Designing a minibinder against archaeal ribosomal protein eL18

This site on the archaeal large ribosomal subunit protein eL18 posed a mixed chemical problem: charged side chains and exposed loop backbone lay beside small hydrophobic patches. Covering such a surface means making up for the water that its polar groups lose. All structures here were computed, and effects on binding were predicted by scoring them, not measured.

Target: MNLLRLKLIKFLKKKSKENDAPIWMSVAKFLERPRIVNVGKISRLTKDGDLVIVPGKVLGGGSINHNVIVGAYNFSEKARRKINEAGGKALSLEEFINLYPKGSRVLVIGG

Starting binder: SVKELEEEIRGAEEDLEELEETGGKFALRAGFDKISEEELQAMMEQLKQQIAAAKKRLAAAKAAENQ

In silico complex, binder last:
């Protein structure tokens, strides 16, 4: 297992307990088998202003034309650009949790 | 639906093109990380299988629309 991914999994489990937020435990478990999701799928499953976690990698395939705040393990450059151009944000999981520590109303999207 | 399947196929084809062009570069904080050749080939194979399955579903959906 990648050391960076293992450190992130441990961080998420810790934050789940610290923030009384079971969602971060679930995300940590999903990261044991990272998902692959593109912006087109994110767009089809979300509406403007939604908060989304992808427990894995985000690719730039498809179109997204509305504001979504996305936290993920990482993003391709095309994915990050398309999300930003649509008015949203592409955040690391650490950045996302710092802004939304309870994870309330977060959608988890897997591949 | 036919339109949803066509969009899925197009998006997955774009994902394959992106991986081929970049060699699997992903942003990690302020920089980027390039995945291993093994991980790249696995991701590309997974996308190819997704496309093939979606194309079979598309063909069935088009046949159902016609009768």
């Amino acid at each position: 297992m990648n050391l960076l991914r293992l450190k992130l999994i441990k961080f998420l489990k810790k934050k789940s307990k610290e923030n009384d937020a079971p969602i971060w435990m679930s995300v940590a478990k999903f990261l044991e088998r990272p998902r692959i999701v593109n912006v087109g799928k994110i767009s089809r499953l979300t509406k403007d202003g939604d908060l989304v976690i992808v427990p894995g990698k985000v690719l730039g395939g498809g179109s997204i034309n509305h504001n979504v705040i996305v936290g993920a393990y990482n993003f391709s450059e095309k994915a990050r650009r398309k999300i930003n151009e649509a008015g949203g944000k592409a955040l690391s999981l650490e950045e996302f949790i710092n802004l939304y520590p309870k994870g309330s109303r977060v959608l988890v999207i897997g591949g | 639906s036919v339109k949803e399947l066509e969009e899925e196929i197009r998006g997955a084809e774009e994902d394959l093109e992106e991986l081929e062009e970049t060699g699997g570069k992903f942003a990690l904080r302020a920089g980027f990380d390039k995945i291993s050749e093994e991980e790249l080939q696995a991701m590309m194979e997974q996308l190819k299988q997704q496309i093939a399955a979606a194309k079979k579903r598309l063909a069935a959906a088009k046949a159902a629309e016609n009768q």

In the starting model, the binder's first helix lay against the target's Gly60 to Gly62 loop, the following binder loop met target Asn74 to Ser76, and the second helix touched target Ile36 and Lys57. All replacements were in the binder, and target residues are marked as such.

1. Glutamate 14 to aspartate, leucine 19 to glutamate and lysine 25 to valine scored far below the start. No reliable pose emerged. Shortening Glu14 may have strained its salt bridge to target Lys82, while Glu19 put charge where leucine had covered target Leu59.

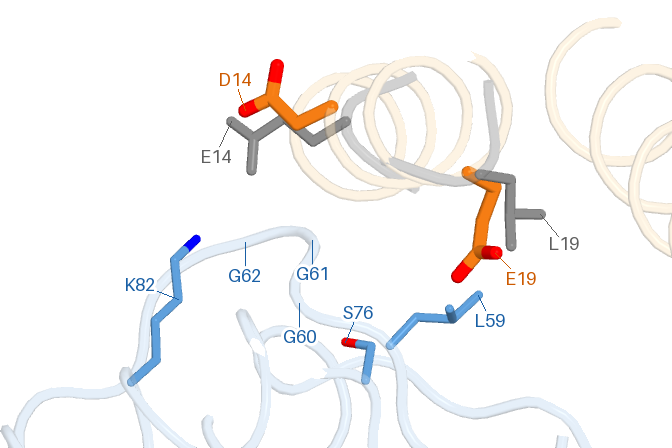
Glutamate 14 to aspartate and leucine 19 to glutamate on the earlier pose, with old side chains gray, new ones orange and target residues, including Leu59 and Lys82, blue. In every panel, a dashed line is a polar contact in that particular model; some don't hold up in repeat predictions, and the text doesn't count them.

2. Aspartate 15 to valine with methionine 43 to isoleucine also scored far below the start, leaving the binder's placement uncertain. Valine's side chain could not reproduce Asp15's hydrogen bonds to target Asn38 and Gly61, and branched isoleucine may have fitted target Ile36 and Lys57 less well.

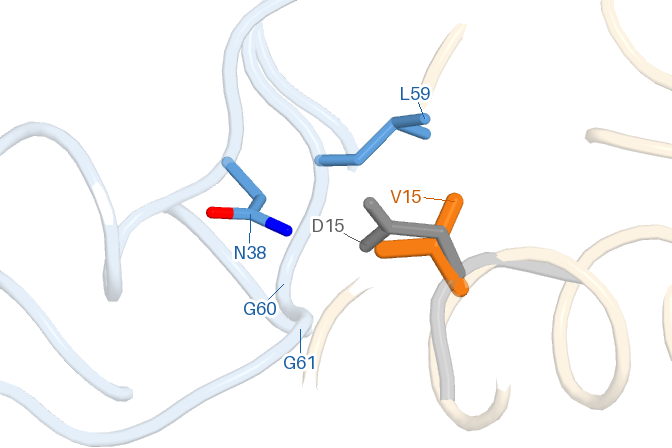
Aspartate 15 to valine, overlaid near target Asn38 and Gly61.

3. Glutamate 8 to aspartate, lysine 25 to methionine and phenylalanine 26 to leucine scored far below the start. The pose shifted, and Asp8 gained a salt bridge to target Arg44. Leu26, however, lacked the ring's contact with target Leu59, suggesting it was too small.

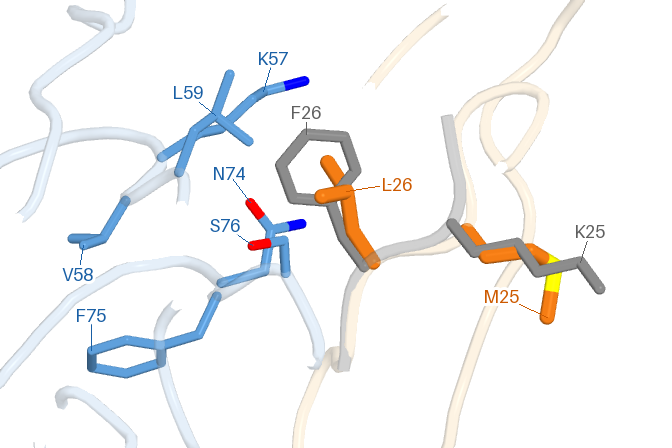
Phenylalanine 26 to leucine and lysine 25 to methionine near target Leu59 and Ser76.

4. With phenylalanine 26 to tyrosine and isoleucine 35 to threonine, the candidate scored far below the start. Tyr26 kept target Asn74 and Ser76 but lost target Lys57, Leu59 and Phe75, perhaps because its hydroxyl resisted burial. Binder positions 35 and 43 also lost touch with target Lys57.

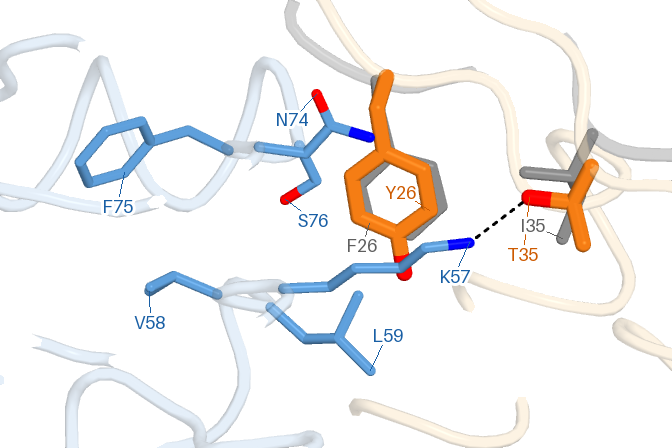
Phenylalanine 26 to tyrosine and isoleucine 35 to threonine near target Lys57 and Asn74.

5. Glycine 11 to serine plus leucine 28 to tyrosine scored far below the start. The binder adopted another pose, with Tyr28 against target Ser26, Phe30 and Val108. Serine may have crowded the target's glycine loop, which Gly11 had skimmed.

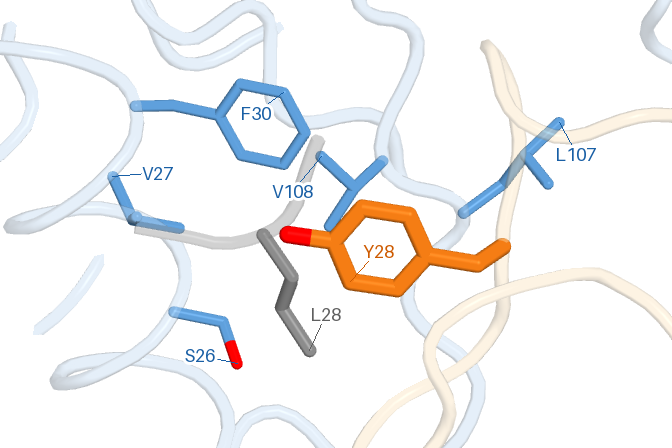
Leucine 28 to tyrosine, overlaid near target Phe30 and Val108.

6. Serine 1 to asparagine, alanine 27 to valine and leucine 28 to tyrosine scored below the start. Again the pose differed, with Tyr28 at target Phe30 and Val108. Position 27 traded its backbone hydrogen bond with target Phe75 for packing against target Leu107, possibly a poor exchange.

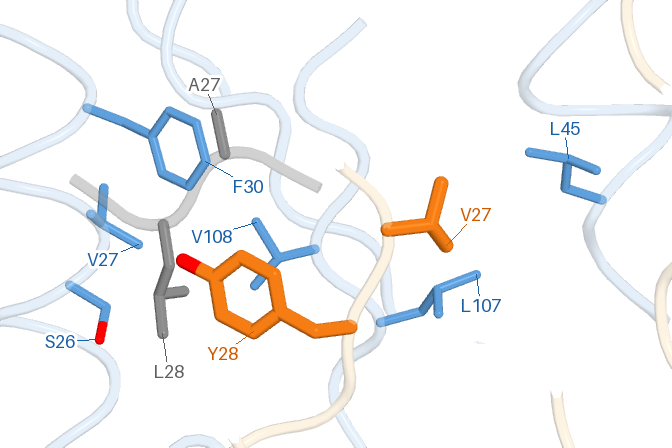
Leucine 28 to tyrosine and alanine 27 to valine, overlaid near target Leu107 and Val108.

7. Combining lysine 25 to leucine, phenylalanine 26 to tyrosine and leucine 47 to arginine scored far below the start. No dependable pose formed. The added hydroxyl and a new charge near target Leu59 were both plausible causes.

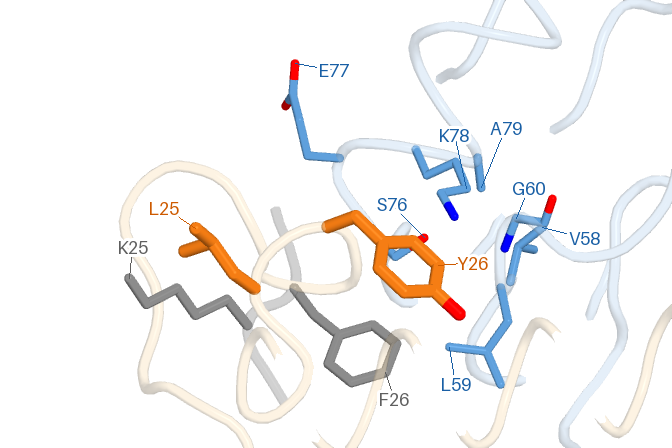
Phenylalanine 26 to tyrosine and lysine 25 to leucine, overlaid near target Leu59 and Ser76.

8. Alanine 27 to valine, arginine 29 to proline and phenylalanine 32 to tyrosine scored above the start, and all were carried forward. Val27 kept the backbone bond to target Phe75 and added packing against target Glu77 and Arg80. Pro29 gave up a salt bridge to target Glu94 but may have stiffened the loop, while Tyr32 made no lasting contact. Binder Glu14 also gained a salt bridge to target Lys78. No single replacement could be credited.

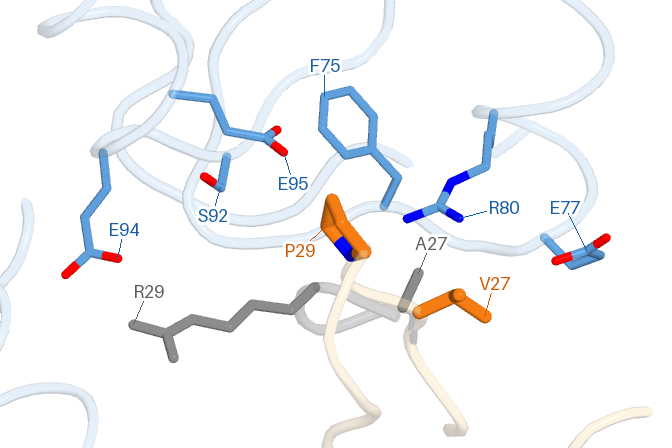
Alanine 27 to valine and arginine 29 to proline near target Phe75, Arg80 and Glu94.

9. Glutamate 8 to serine, glutamate 14 to arginine and glutamate 39 to aspartate scored below candidate 8, now the best design so far. The pose changed, and Arg14 retained none of glutamate's contacts. Target Lys78 and Lys82, formerly salt-bridge partners, probably repelled it.

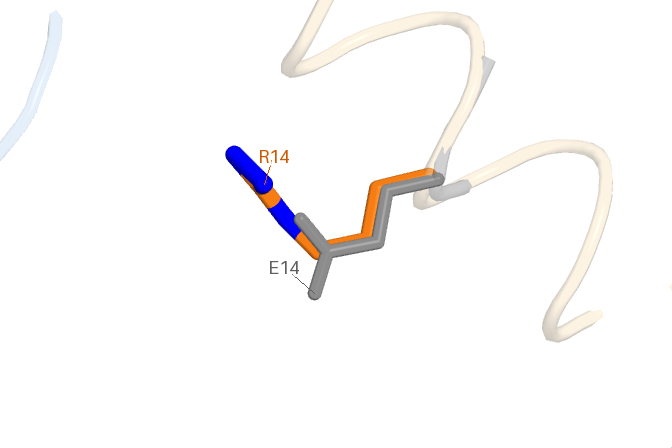
Glutamate 14 to arginine, with the old binder laid onto the new pose.

10. Alanine 12, glutamate 14 and aspartate 15, each to leucine, scored far below candidate 8. The binder could not be placed with confidence. Leucines offered nothing to replace the acids' hydrogen bonds to target Asn38, Gly61 and Gly62, a likely cost.

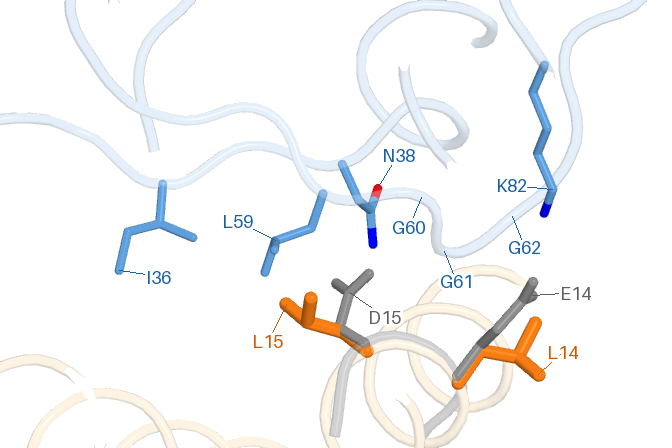
Glutamate 14 and aspartate 15 to leucine, overlaid near target Asn38 and Lys82.

11. Glutamate 7 to lysine with glutamate 18 to glutamine scored far below the best design so far. Gln18 still rested against target Lys78 but lost the hydrogen bonds to target Ser76 and the backbone of target Gly60 and Lys78. That network seemed to need a carboxylate's two acceptor oxygens, though placing Lys7 near target Arg44 may also have hurt.

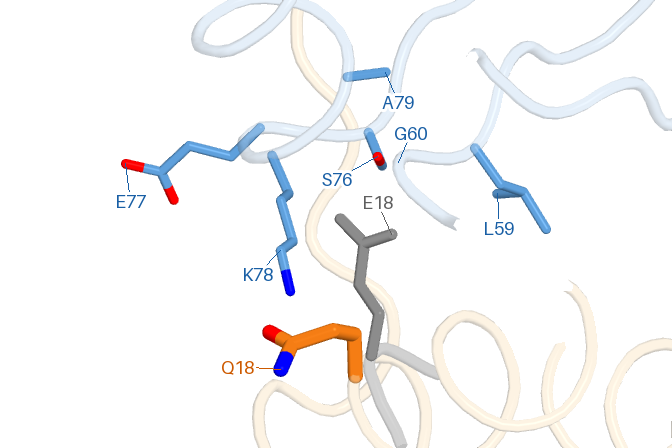
Glutamate 18 to glutamine near target Gly60, Ser76 and Lys78.

12. The candidate with glutamate 18 to aspartate and phenylalanine 26 to tryptophan scored below candidate 8. Asp18 formed a salt bridge to target Lys78 but appeared too short for glutamate's hydrogen bonds. Trp26, perhaps too bulky, only grazed the surface, and new contacts elsewhere did not compensate.

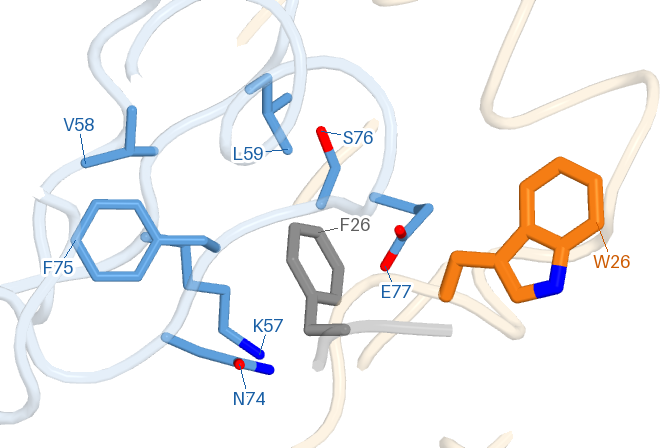
Phenylalanine 26 to tryptophan near target Leu59, Phe75 and Ser76.

13. Glutamate 14 to isoleucine, leucine 19 to alanine and aspartate 33 to asparagine scored far below candidate 8. The pose was unresolved, so any explanation was tentative: Glu14's salt bridges became impossible, and alanine offered little cover for target Leu59.

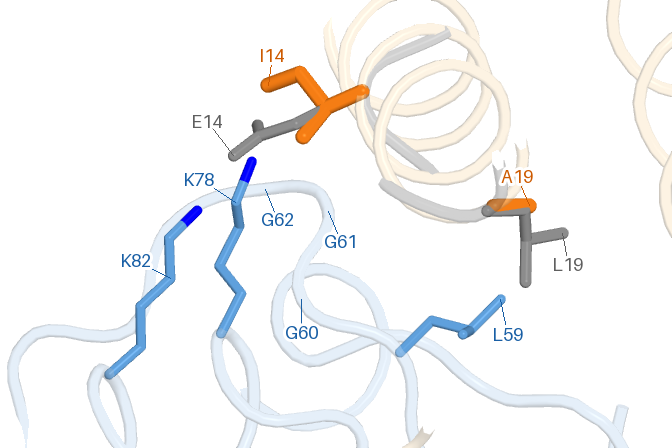
Glutamate 14 to isoleucine and leucine 19 to alanine, overlaid near target Leu59 and Lys82.

14. Leucine 28 to tyrosine and alanine 30 to proline scored above candidate 8, and both were kept. Leu28 had leaned on target Asn74, whereas Tyr28 lay against target Arg80, Leu91 and Glu95, hydrogen-bonded to that glutamate and paired its backbone with target Phe75. Pro30 made no stable contact, but binder Pro29 and Tyr32 now reached target Asn74 and Tyr73, respectively. The same tyrosine had accompanied different poses in candidates 5 and 6, so its value may have depended on a proline-shaped loop.

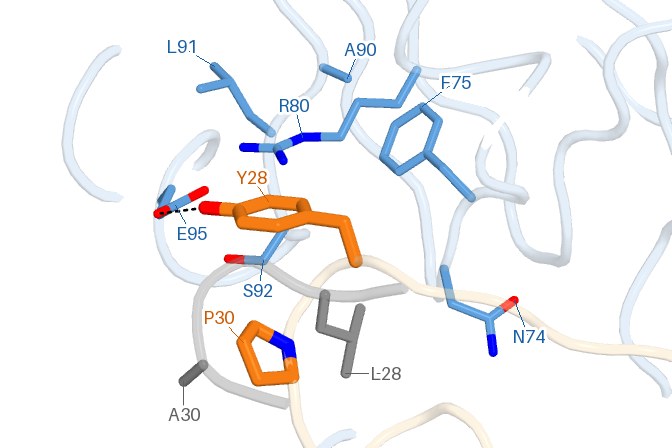
Leucine 28 to tyrosine and alanine 30 to proline near target Arg80, Leu91 and Glu95.

15. Leucine 19 to lysine with tyrosine 28 to phenylalanine scored far below candidate 14, the best design so far. No convincing pose remained. Charge beside target Leu59 and loss of the hydroxyl available to target Glu95 could each have contributed.

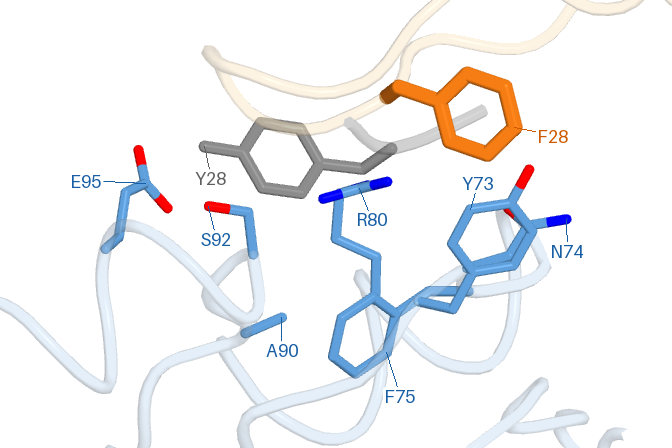
Tyrosine 28 to phenylalanine near target Arg80 and Glu95.

16. Glutamate 7 to arginine, glycine 11 to serine and glutamate 18 to proline scored far below candidate 14, without a trustworthy pose. Proline removed Glu18's hydrogen-bonding group and probably distorted the first helix.

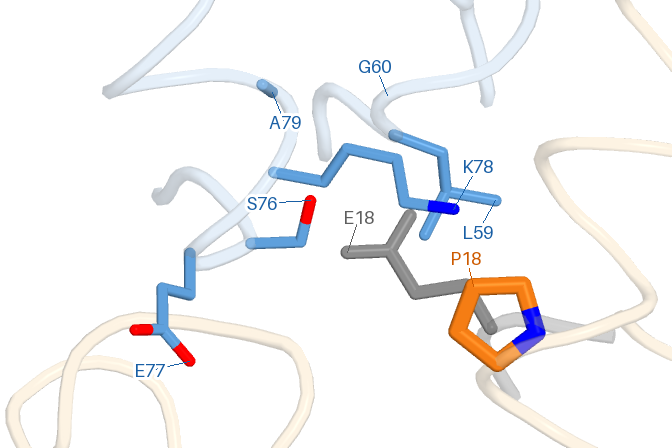
Glutamate 18 to proline, overlaid near target Gly60, Ser76 and Lys78.

17. Aspartate 15 to glutamate, isoleucine 35 to methionine and leucine 47 to alanine scored far below candidate 14. Placement was again uncertain. The longer acid may have overshot target Asn38 and Gly61, or alanine may have loosened the binder's own packing.

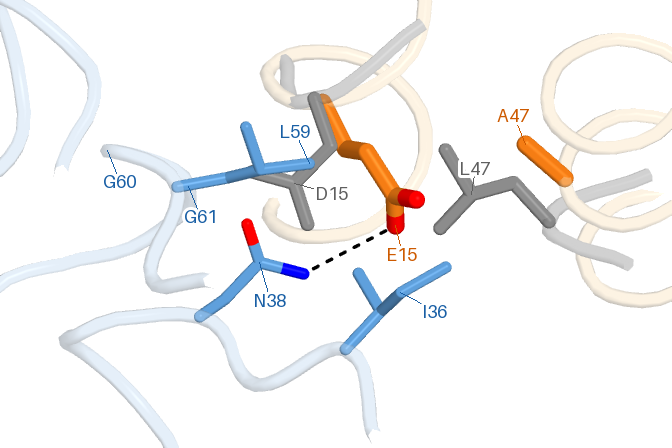
Aspartate 15 to glutamate and leucine 47 to alanine, near target Asn38 and Leu59.

Candidate 14 was the best overall, scoring far above the start with a confidently predicted interface. It carried Val27, Tyr28, Pro29, Pro30 and Tyr32.

Final binder: SVKELEEEIRGAEEDLEELEETGGKFVYPPGYDKISEEELQAMMEQLKQQIAAAKKRLAAAKAAENQ

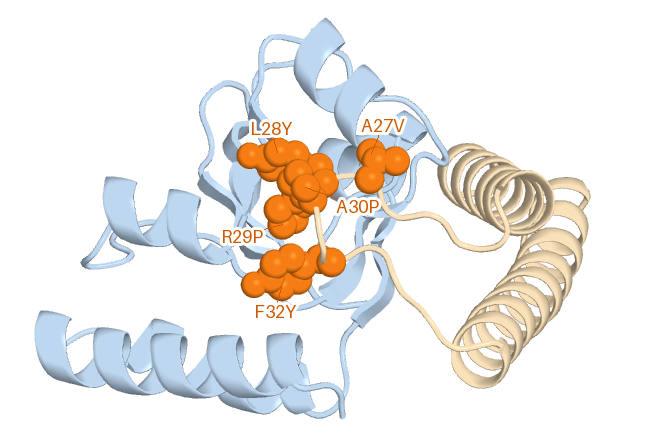
The final complex, with the target pale blue, the binder pale orange and side chains differing from the start as orange spheres.

The predictions favored an acidic face on the binder's first helix: Glu14 for target Lys78 and Lys82, short Asp15 for target Asn38 and Gly61, and longer Glu18 for target Ser76 and nearby backbone. Beside these, they favored hydrophobic Leu19 and Phe26 over target Leu59, with Met43 against target Ile36 and Glu39 pairing with target Lys57. In the binder's loop, Val27 and Tyr28 combined packing with backbone bonds to target Phe75, probably supported by the prolines, while Tyr32 met target Tyr73.

The predictions disfavored candidates that neutralized or resized those first-helix acids, put charge near target Leu59, or exchanged Phe26 for a smaller, larger or more polar side chain. Because replacements always came in groups, each of these preferences remained an inference.